Substitutions in a nanobody directed at aminodeoxychorismate lyase

The target was aminodeoxychorismate lyase, an enzyme of folate biosynthesis. The site comprised a helical face, a neighbouring strand and loop, and an adjoining patch formed by a second helix and loop. All structures and outcomes were model predictions, and experiments might show different effects on binding.

Target sequence: MWWIDGKAEQYLPVSDRSIQFGDGCFTTSRVVNGRIVWLDRHIRRLQQAAEKLLLPDPGWQQLSDEMQQAAEGRVDGVVKAIISRGNGGRGYSPAGCDKPVRIVMQAAYPQHYVQWRQDGIRLALSPVSLAQSAWLAGIKHLNRLEQVFIRMHLEQSGADEALVLDTSGALVECCAANLFWRKGKRVFTPDVSLAGVDGVARRHIMALLSASAYELHVVTEPLETLADADEVLVCNALMPVIPVNQAHIWCYRSRELYDCLSPNCES

Starting nanobody sequence: EVKLVESGGGLVQPGGSLRLSCAASGSISSFKIIGWYRQTPGKQRDLVADILPGDRKAYGDSVKGRFTISRDNTKNTVYLQMNSLKPEDTAVYYCYGLEIFSPIYWGQGTQVTVSS

Modelled complex:
Amino acid sequence: MWWIDGKAEQYLPVSDRSIQFGDGCFTTSRVVNGRIVWLDRHIRRLQQAAEKLLLPDPGWQQLSDEMQQAAEGRVDGVVKAIISRGNGGRGYSPAGCDKPVRIVMQAAYPQHYVQWRQDGIRLALSPVSLAQSAWLAGIKHLNRLEQVFIRMHLEQSGADEALVLDTSGALVECCAANLFWRKGKRVFTPDVSLAGVDGVARRHIMALLSASAYELHVVTEPLETLADADEVLVCNALMPVIPVNQAHIWCYRSRELYDCLSPNCES
Amino acid sequence: EVKLVESGGGLVQPGGSLRLSCAASGSISSFKIIGWYRQTPGKQRDLVADILPGDRKAYGDSVKGRFTISRDNTKNTVYLQMNSLKPEDTAVYYCYGLEIFSPIYWGQGTQVTVSS
Repeated sequence: MWWIDGKAEQYLPVSDRSIQFGDGCFTTSRVVNGRIVWLDRHIRRLQQAAEKLLLPDPGWQQLSDEMQQAAEGRVDGVVKAIISRGNGGRGYSPAGCDKPVRIVMQAAYPQHYVQWRQDGIRLALSPVSLAQSAWLAGIKHLNRLEQVFIRMHLEQSGADEALVLDTSGALVECCAANLFWRKGKRVFTPDVSLAGVDGVARRHIMALLSASAYELHVVTEPLETLADADEVLVCNALMPVIPVNQAHIWCYRSRELYDCLSPNCES
Repeated sequence: EVKLVESGGGLVQPGGSLRLSCAASGSISSFKIIGWYRQTPGKQRDLVADILPGDRKAYGDSVKGRFTISRDNTKNTVYLQMNSLKPEDTAVYYCYGLEIFSPIYWGQGTQVTVSS
């Protein structure tokens, strides 16, 4: 079910800049017992994205209320929010586009994440590399063709998710998730300042680690750093954290970090 | 369409060596990832070794230090040098390659048997 600017609506003008240029950003949130998990953090991430994209204020309190209304009465689910710059401008120029559009959608929770948390998953290596963009890196913007191709290859591989590199060969993330690995008491996550998405779950896990006995390191590393890792985890706002049994050619058995983090990621 | 054809398999004694070759019918320079899987009866295929972007090489734990992967782009051929072979290395070895816009390419496989 869809809402546009708080009204039940499923049609968007073809002239909307989200259609024409991917001119906007989005977030996907988890619903548990009628409430959005980490709602304030989802709103803050959208605010940060809008500031970098120079999007006008779309009505943040209205968006927050609309997202929460979409969650009401649902035991389990997903609420997605999209901010479009809206209609107007001339070609690439957004001049005069001062009325951004709020889009909210509800969907079913991906039930396979329940099994993945229990059993662990296997990660392929994607042949698709992310372009570097210091301007856009970290933002969950609407230009997602790279992820579409990552997903298409992933589906051919038989794996559950895929490791993704940038064009410099640095390990960045997964298709729809962020990545952590552990070597003893040191825990690592890729720097997303040049490519990738700064996920809500990633930020939450980093905060948990900062208050723990583990040492958190934000790094730029090649894929091979995973060869001697003790444990690998993936995360997104829906999973929220899932243990990895195999990443590319390397296998993992430890659940030490997963067991530490998992109870604190359920809201 | 690129075809991959493996050769160089056979019977070898424990401690021995074999060199597998994978000849491509077209250019292998377009592959983002190219390498070798192996499969023992009743098991899933295991990734043995591959060549990653930037000509970087990765090896499975059970073969590291014994196997060496290489390629010759002028001959469109990938090689797997297998030294210090063990009975547990007995398997069908498959060449594979990944491009961005194509399905995964698989060779037909070549049998390697390590026994006395």

Residues were numbered sequentially along each chain, not by an antibody scheme. In the starting model, the nanobody's CDR3 lay along the target helix bearing Phe149, His153 and Gln156, while its Lys32, Ile33 and Leu98 met target Leu125 and Pro127. CDR2 and framework Leu47 covered the target patch of Glu224, His248, Ile249 and Trp250. Each mutant was made from, and compared with, the working design, meaning the best obtained up to that point.

1. S102P, in CDR3, ranked higher than the starting nanobody and became the working design. Ser102 had only grazed target His153 and Gln156, whereas proline packed against Met152 and His153. Its ring probably suited this partly nonpolar helical face and may also have stiffened the loop. Elsewhere, binder Ile33 gained contact with target Pro127, and binder Ala58 with target Ile249.

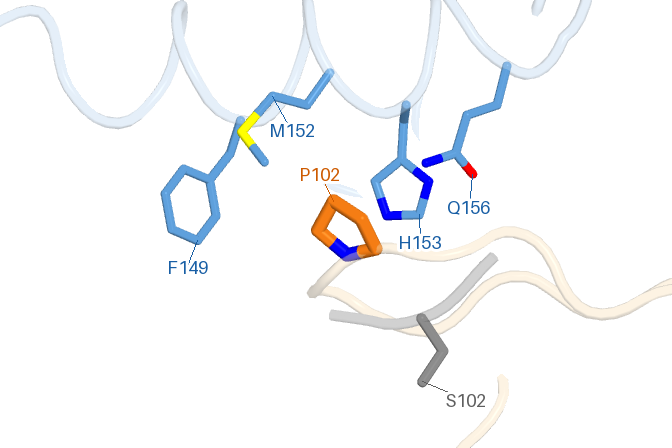
S102P beside target Phe149, Met152, His153 and Gln156, with the old side chain in gray, the new one in orange and target residues in blue. Throughout, dashed lines are the polar contacts of just the one model drawn; the discussion ignores those that don't recur across predictions.

2. The CDR3 mutant E99K/I104N ranked far higher, and both substitutions were kept. Lys99 made the same backbone hydrogen bond to target His153 as Glu99 had. Ile104 had rested on target Gln156 and Ser157. Asparagine gave up Ser157, kept the packing and backbone hydrogen bond with Gln156, and added hydrogen bonds to His153, including its backbone. An amide plausibly suited these polar partners better than a hydrocarbon, although the charge reversal at 99 may also have contributed.

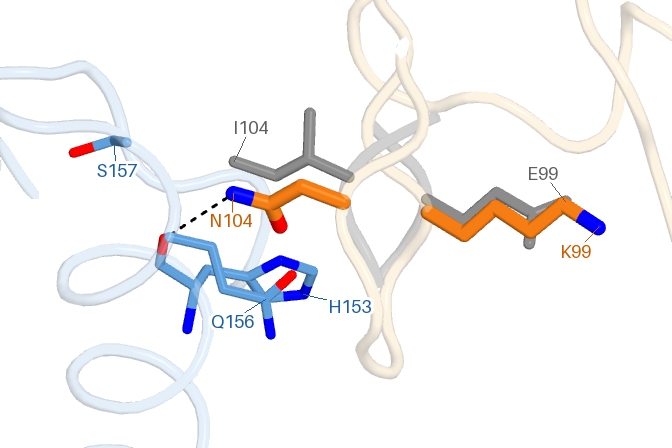
I104N and E99K with target His153, Gln156 and Ser157.

3. Combining A58F and Y59M in CDR2 gave a higher rank, and the pair was carried forward. Ala58 had reached only target Ile249, but phenylalanine spread across Glu224, His248, Ile249 and Trp250. Position 59 merely brushed Ile249 as either residue, and binder Leu52 lost contact with His248. A broad ring covering a patch rich in aromatic and nonpolar surface was the likelier explanation, though neither substitution was tested alone.

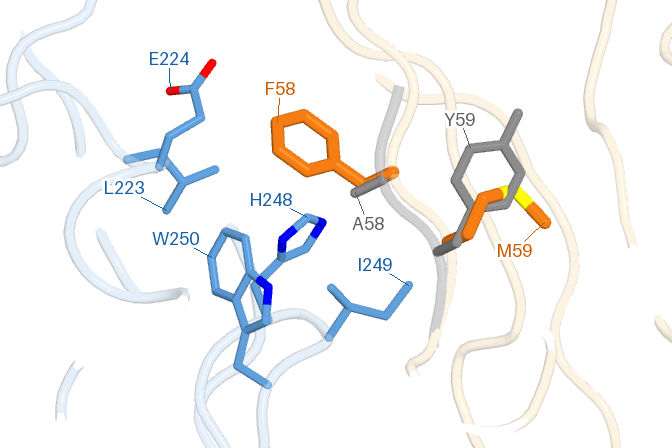
A58F and Y59M near target Glu224, His248, Ile249 and Trp250.

4. With I100V and P102S in CDR3, the mutant ranked lower and was set aside. Ile100 had formed a backbone hydrogen bond to target His153; valine instead lay against Pro127 and Val128. Ser102 lost the proline's packing on Met152 and scarcely reached His153, and binder Asn104 no longer packed on His153. The loop appeared to have eased away from the helix, consistent with the earlier benefit of proline, but the valine's share was unresolved.

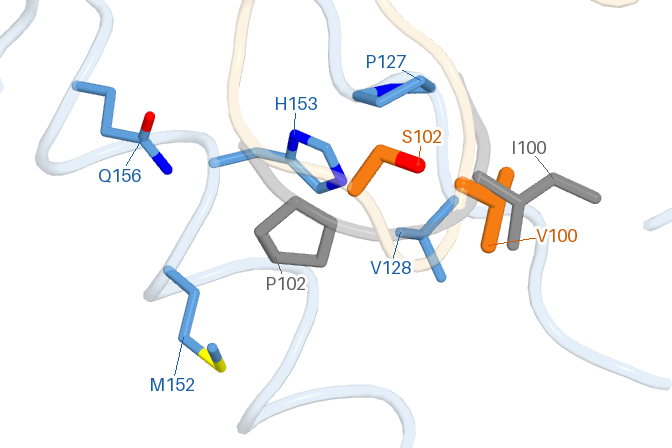
I100V and P102S with target Pro127, Val128, Met152, His153 and Gln156.

5. The single CDR2 substitution L52F ranked lower, so leucine was retained. Leu52 had packed on target Leu125, and phenylalanine kept that contact while also reaching Leu223 and His248. The contacts alone did not explain the decline; the rigid ring may have fitted this space less comfortably despite touching more of it.

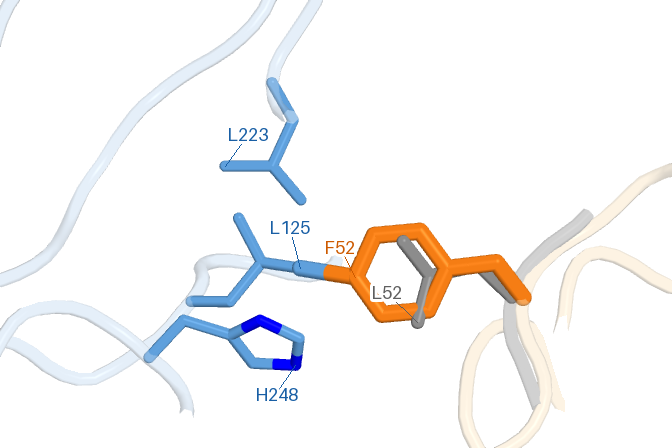
L52F beside target Leu125, Leu223 and His248.

6. F58M in CDR2 with L98Y in CDR3 ranked far lower and was discarded. The mutant could not be placed reliably on the target, so its contacts were unknown. It had exchanged the ring covering the target's Trp250 patch for a flexible chain, and the leucine against target Pro127 for a bulkier, polar aromatic. Either change could have disturbed the fit.

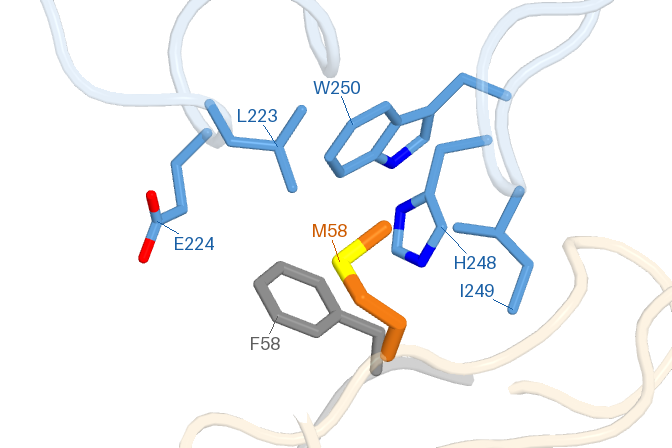
F58M near target Glu224, His248, Ile249 and Trp250, with the mutant laid onto the earlier design's pose.

7. The rank was essentially unchanged by I33S in CDR1 with L98V in CDR3, and the working design stood. Serine made no persistent target contact where Ile33 had packed on Leu125 and Pro127. Val98 still met Pro127, as leucine had, and binder Trp106 gained a hydrogen bond to the backbone of target Gln156. Smaller residues thus seemed tolerable here, although the new bond may have offset a loss.

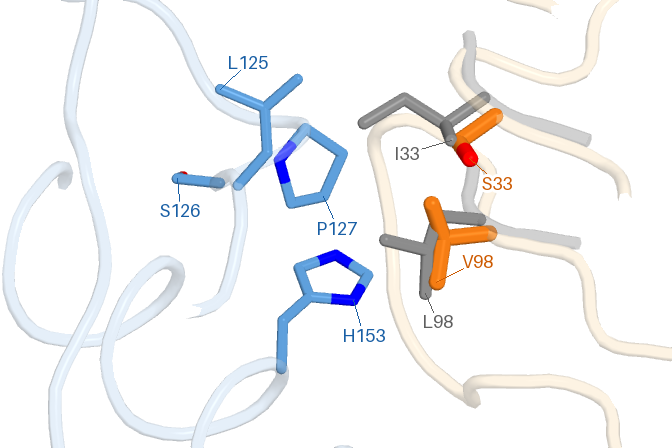
L98V and I33S with target Leu125, Ser126, Pro127 and His153.

8. F58L/L98F ranked far lower and was not kept. No dependable binding position emerged to replace the arrangement of Phe58 on the target's Trp250 patch and Leu98 on target Pro127. Since phenylalanine lacks tyrosine's hydroxyl, the resemblance to mutant 6 suggested crowding at 98 more than unwanted polarity, but both mutants had also lost Phe58.

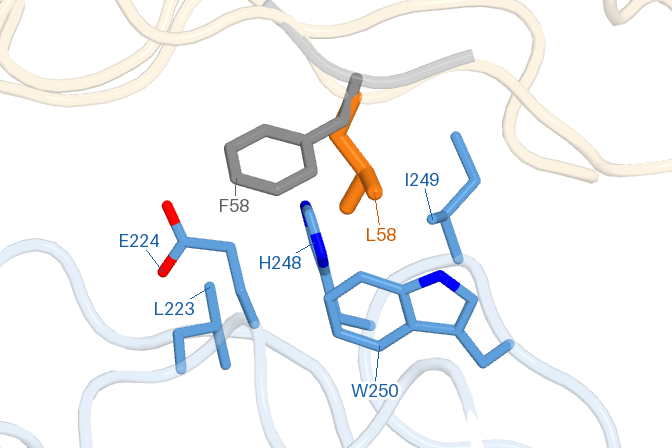
F58L near target Glu224, His248, Ile249 and Trp250, with the mutant superimposed on the earlier design's pose.

9. A far lower rank followed F58N with P102I, and neither was adopted. Asn58 hydrogen-bonded to target Glu224 and still touched His248 and Trp250, but lost the phenylalanine's contact with Ile249. Ile102 kept the proline's partners, Met152 and His153, and added Gln156. Meanwhile, binder Asp50 stopped packing on His248, and binder Asn104 on His153. The new contacts apparently could not make up for the lost aromatic surface, the lost loop rigidity, or both.

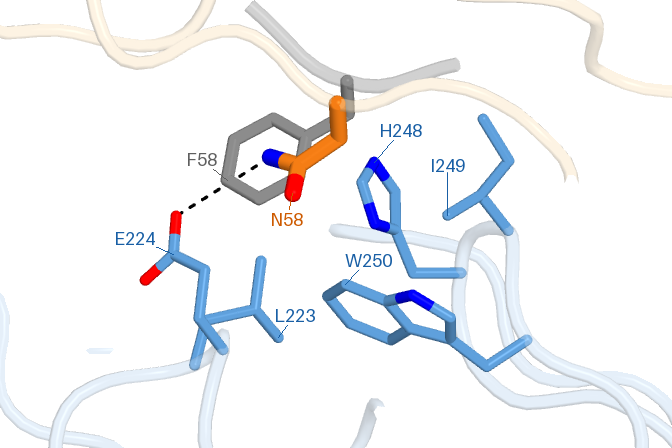
F58N beside target Glu224, His248, Ile249 and Trp250.

10. The CDR3 pair K99A/N104I ranked far lower, leaving the working design in place. Ala99 preserved the backbone hydrogen bond to target His153. Ile104 retained the contacts with Gln156 and returned to Ser157, but forfeited the asparagine's hydrogen bonds and packing with His153. This mirrored mutant 2 and supported a role for the amide, although position 99 had again changed alongside it.

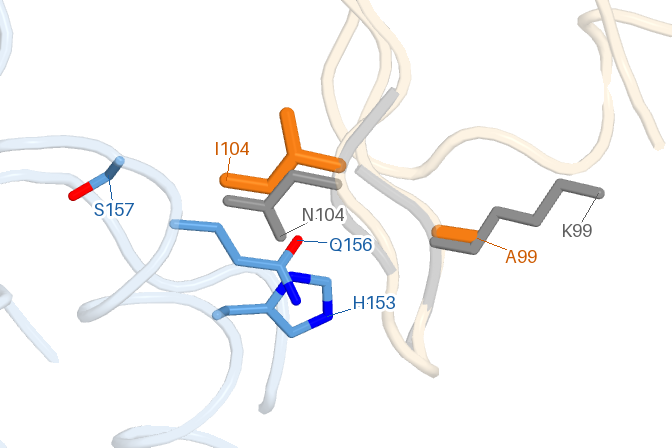
N104I and K99A with target His153, Gln156 and Ser157.

11. I100T and P103L together ranked far lower and were dropped. Thr100 lacked the isoleucine's backbone hydrogen bond to target His153 and only skimmed Pro127 and Val128. Leu103 packed on Met152 and Gln156, where Pro103 had hardly met the helix, but binder Pro102 lost both Met152 and His153. As in mutant 4, CDR3 seemed to have shifted at the expense of its hold on His153.

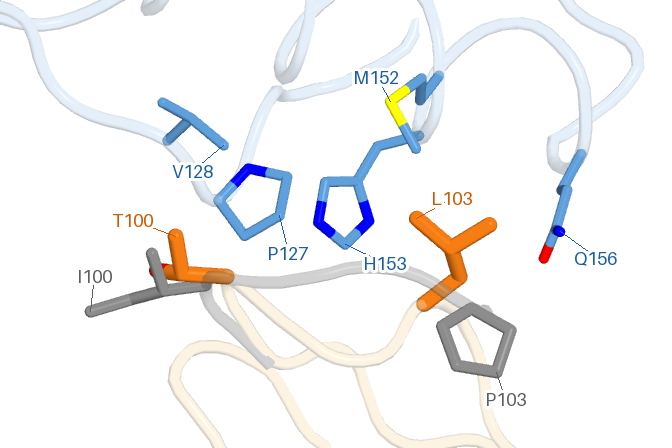
I100T and P103L with target Pro127, Val128, Met152, His153 and Gln156.

12. The mutant carrying F58K and K99N ranked far lower and was rejected. Lys58 formed a salt bridge with target Glu224 and kept the packing on Glu224, His248 and Ile249, but not Trp250. Asn99 retained the backbone hydrogen bond to His153. An exposed charge pair, at a glutamate that binder Arg56 already engaged, was probably a poor exchange for aromatic packing, though removing Lys99 may also have mattered.

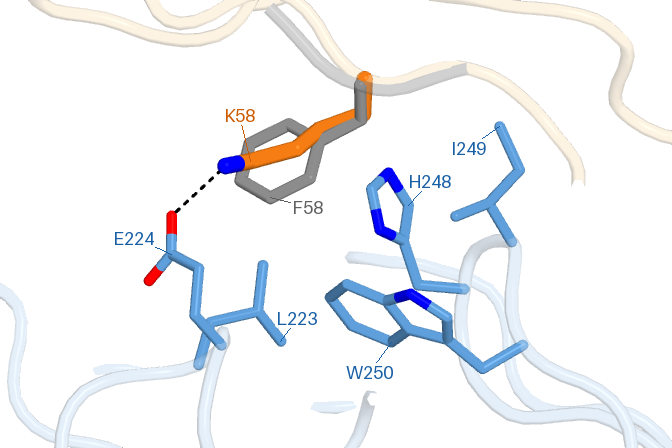
F58K beside target Glu224, His248, Ile249 and Trp250.

13. L98W with K99N, both in CDR3, ranked far lower and was not taken further. The model found no convincing placement, so neither the packing on target Pro127 nor the backbone bond to His153 could be assessed. Phe58 was intact here, and Asn99 had allowed a defined complex in mutant 12, which pointed to the bulk of tryptophan as the likelier obstacle.

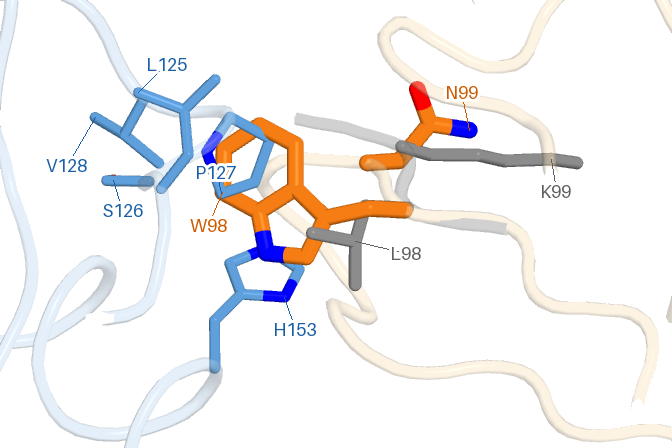
L98W and K99N near target Leu125, Pro127, Val128 and His153, with the mutant overlaid on the earlier design's pose.

14. K32Y in CDR1 with F58L in CDR2 ranked lower, and the working design was retained. Tyr32 packed on target Pro127, which lysine had only grazed, but binder Ile33 lost that contact. Leu58 held Ile249 and Trp250 without reaching Glu224 or His248. Packing of binder Asp50 on His248 and Asn104 on His153 also disappeared. Leucine seemed too small to cover the patch, yet it permitted a defined complex, further implicating Phe98 in mutant 8.

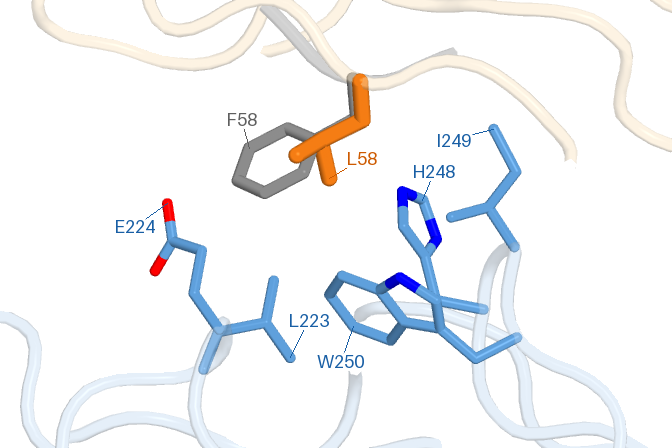
F58L beside target Glu224, His248, Ile249 and Trp250.

The best design overall was mutant 3, carrying A58F, Y59M, E99K, S102P and I104N. It ranked far higher than the starting nanobody, and its interface was predicted with confidence.

Final sequence: EVKLVESGGGLVQPGGSLRLSCAASGSISSFKIIGWYRQTPGKQRDLVADILPGDRKFMGDSVKGRFTISRDNTKNTVYLQMNSLKPEDTAVYYCYGLKIFPPNYWGQGTQVTVSS

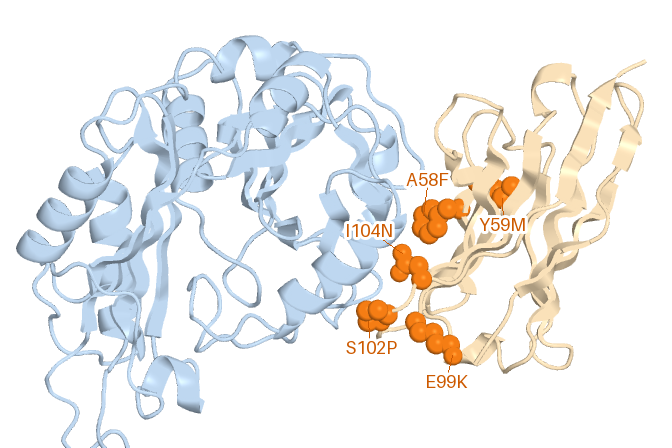
The final complex, with the target in pale blue, the nanobody in pale orange and side chains differing from the start as orange spheres.

The predictions favored a CDR3 held closely against the target helix, especially His153. The binder did this with backbone hydrogen bonds from Lys99 and Ile100, an aromatic Phe101 on Phe149, a proline at 102 on Met152 and His153, and an amide at 104 bonding to His153. Only the proline's benefit was shown in isolation. On the target's Glu224, His248, Ile249 and Trp250 patch, the models preferred a broad aromatic ring at binder position 58, supported by nonpolar Leu47, an Asp50 hydrogen bond to His248 and an Arg56 salt bridge to Glu224. Framework Gln44 and Arg45 added hydrogen bonds to target Arg122.

Against target Leu125 and Pro127, modest aliphatic side chains were favored at binder positions 52 and 98, while Ile33 appeared replaceable. The predictions argued against aromatics at 52 or 98, against trading Phe58 for a smaller, polar or charged residue, and against CDR3 substitutions that loosened contact with His153, even when they added contacts elsewhere.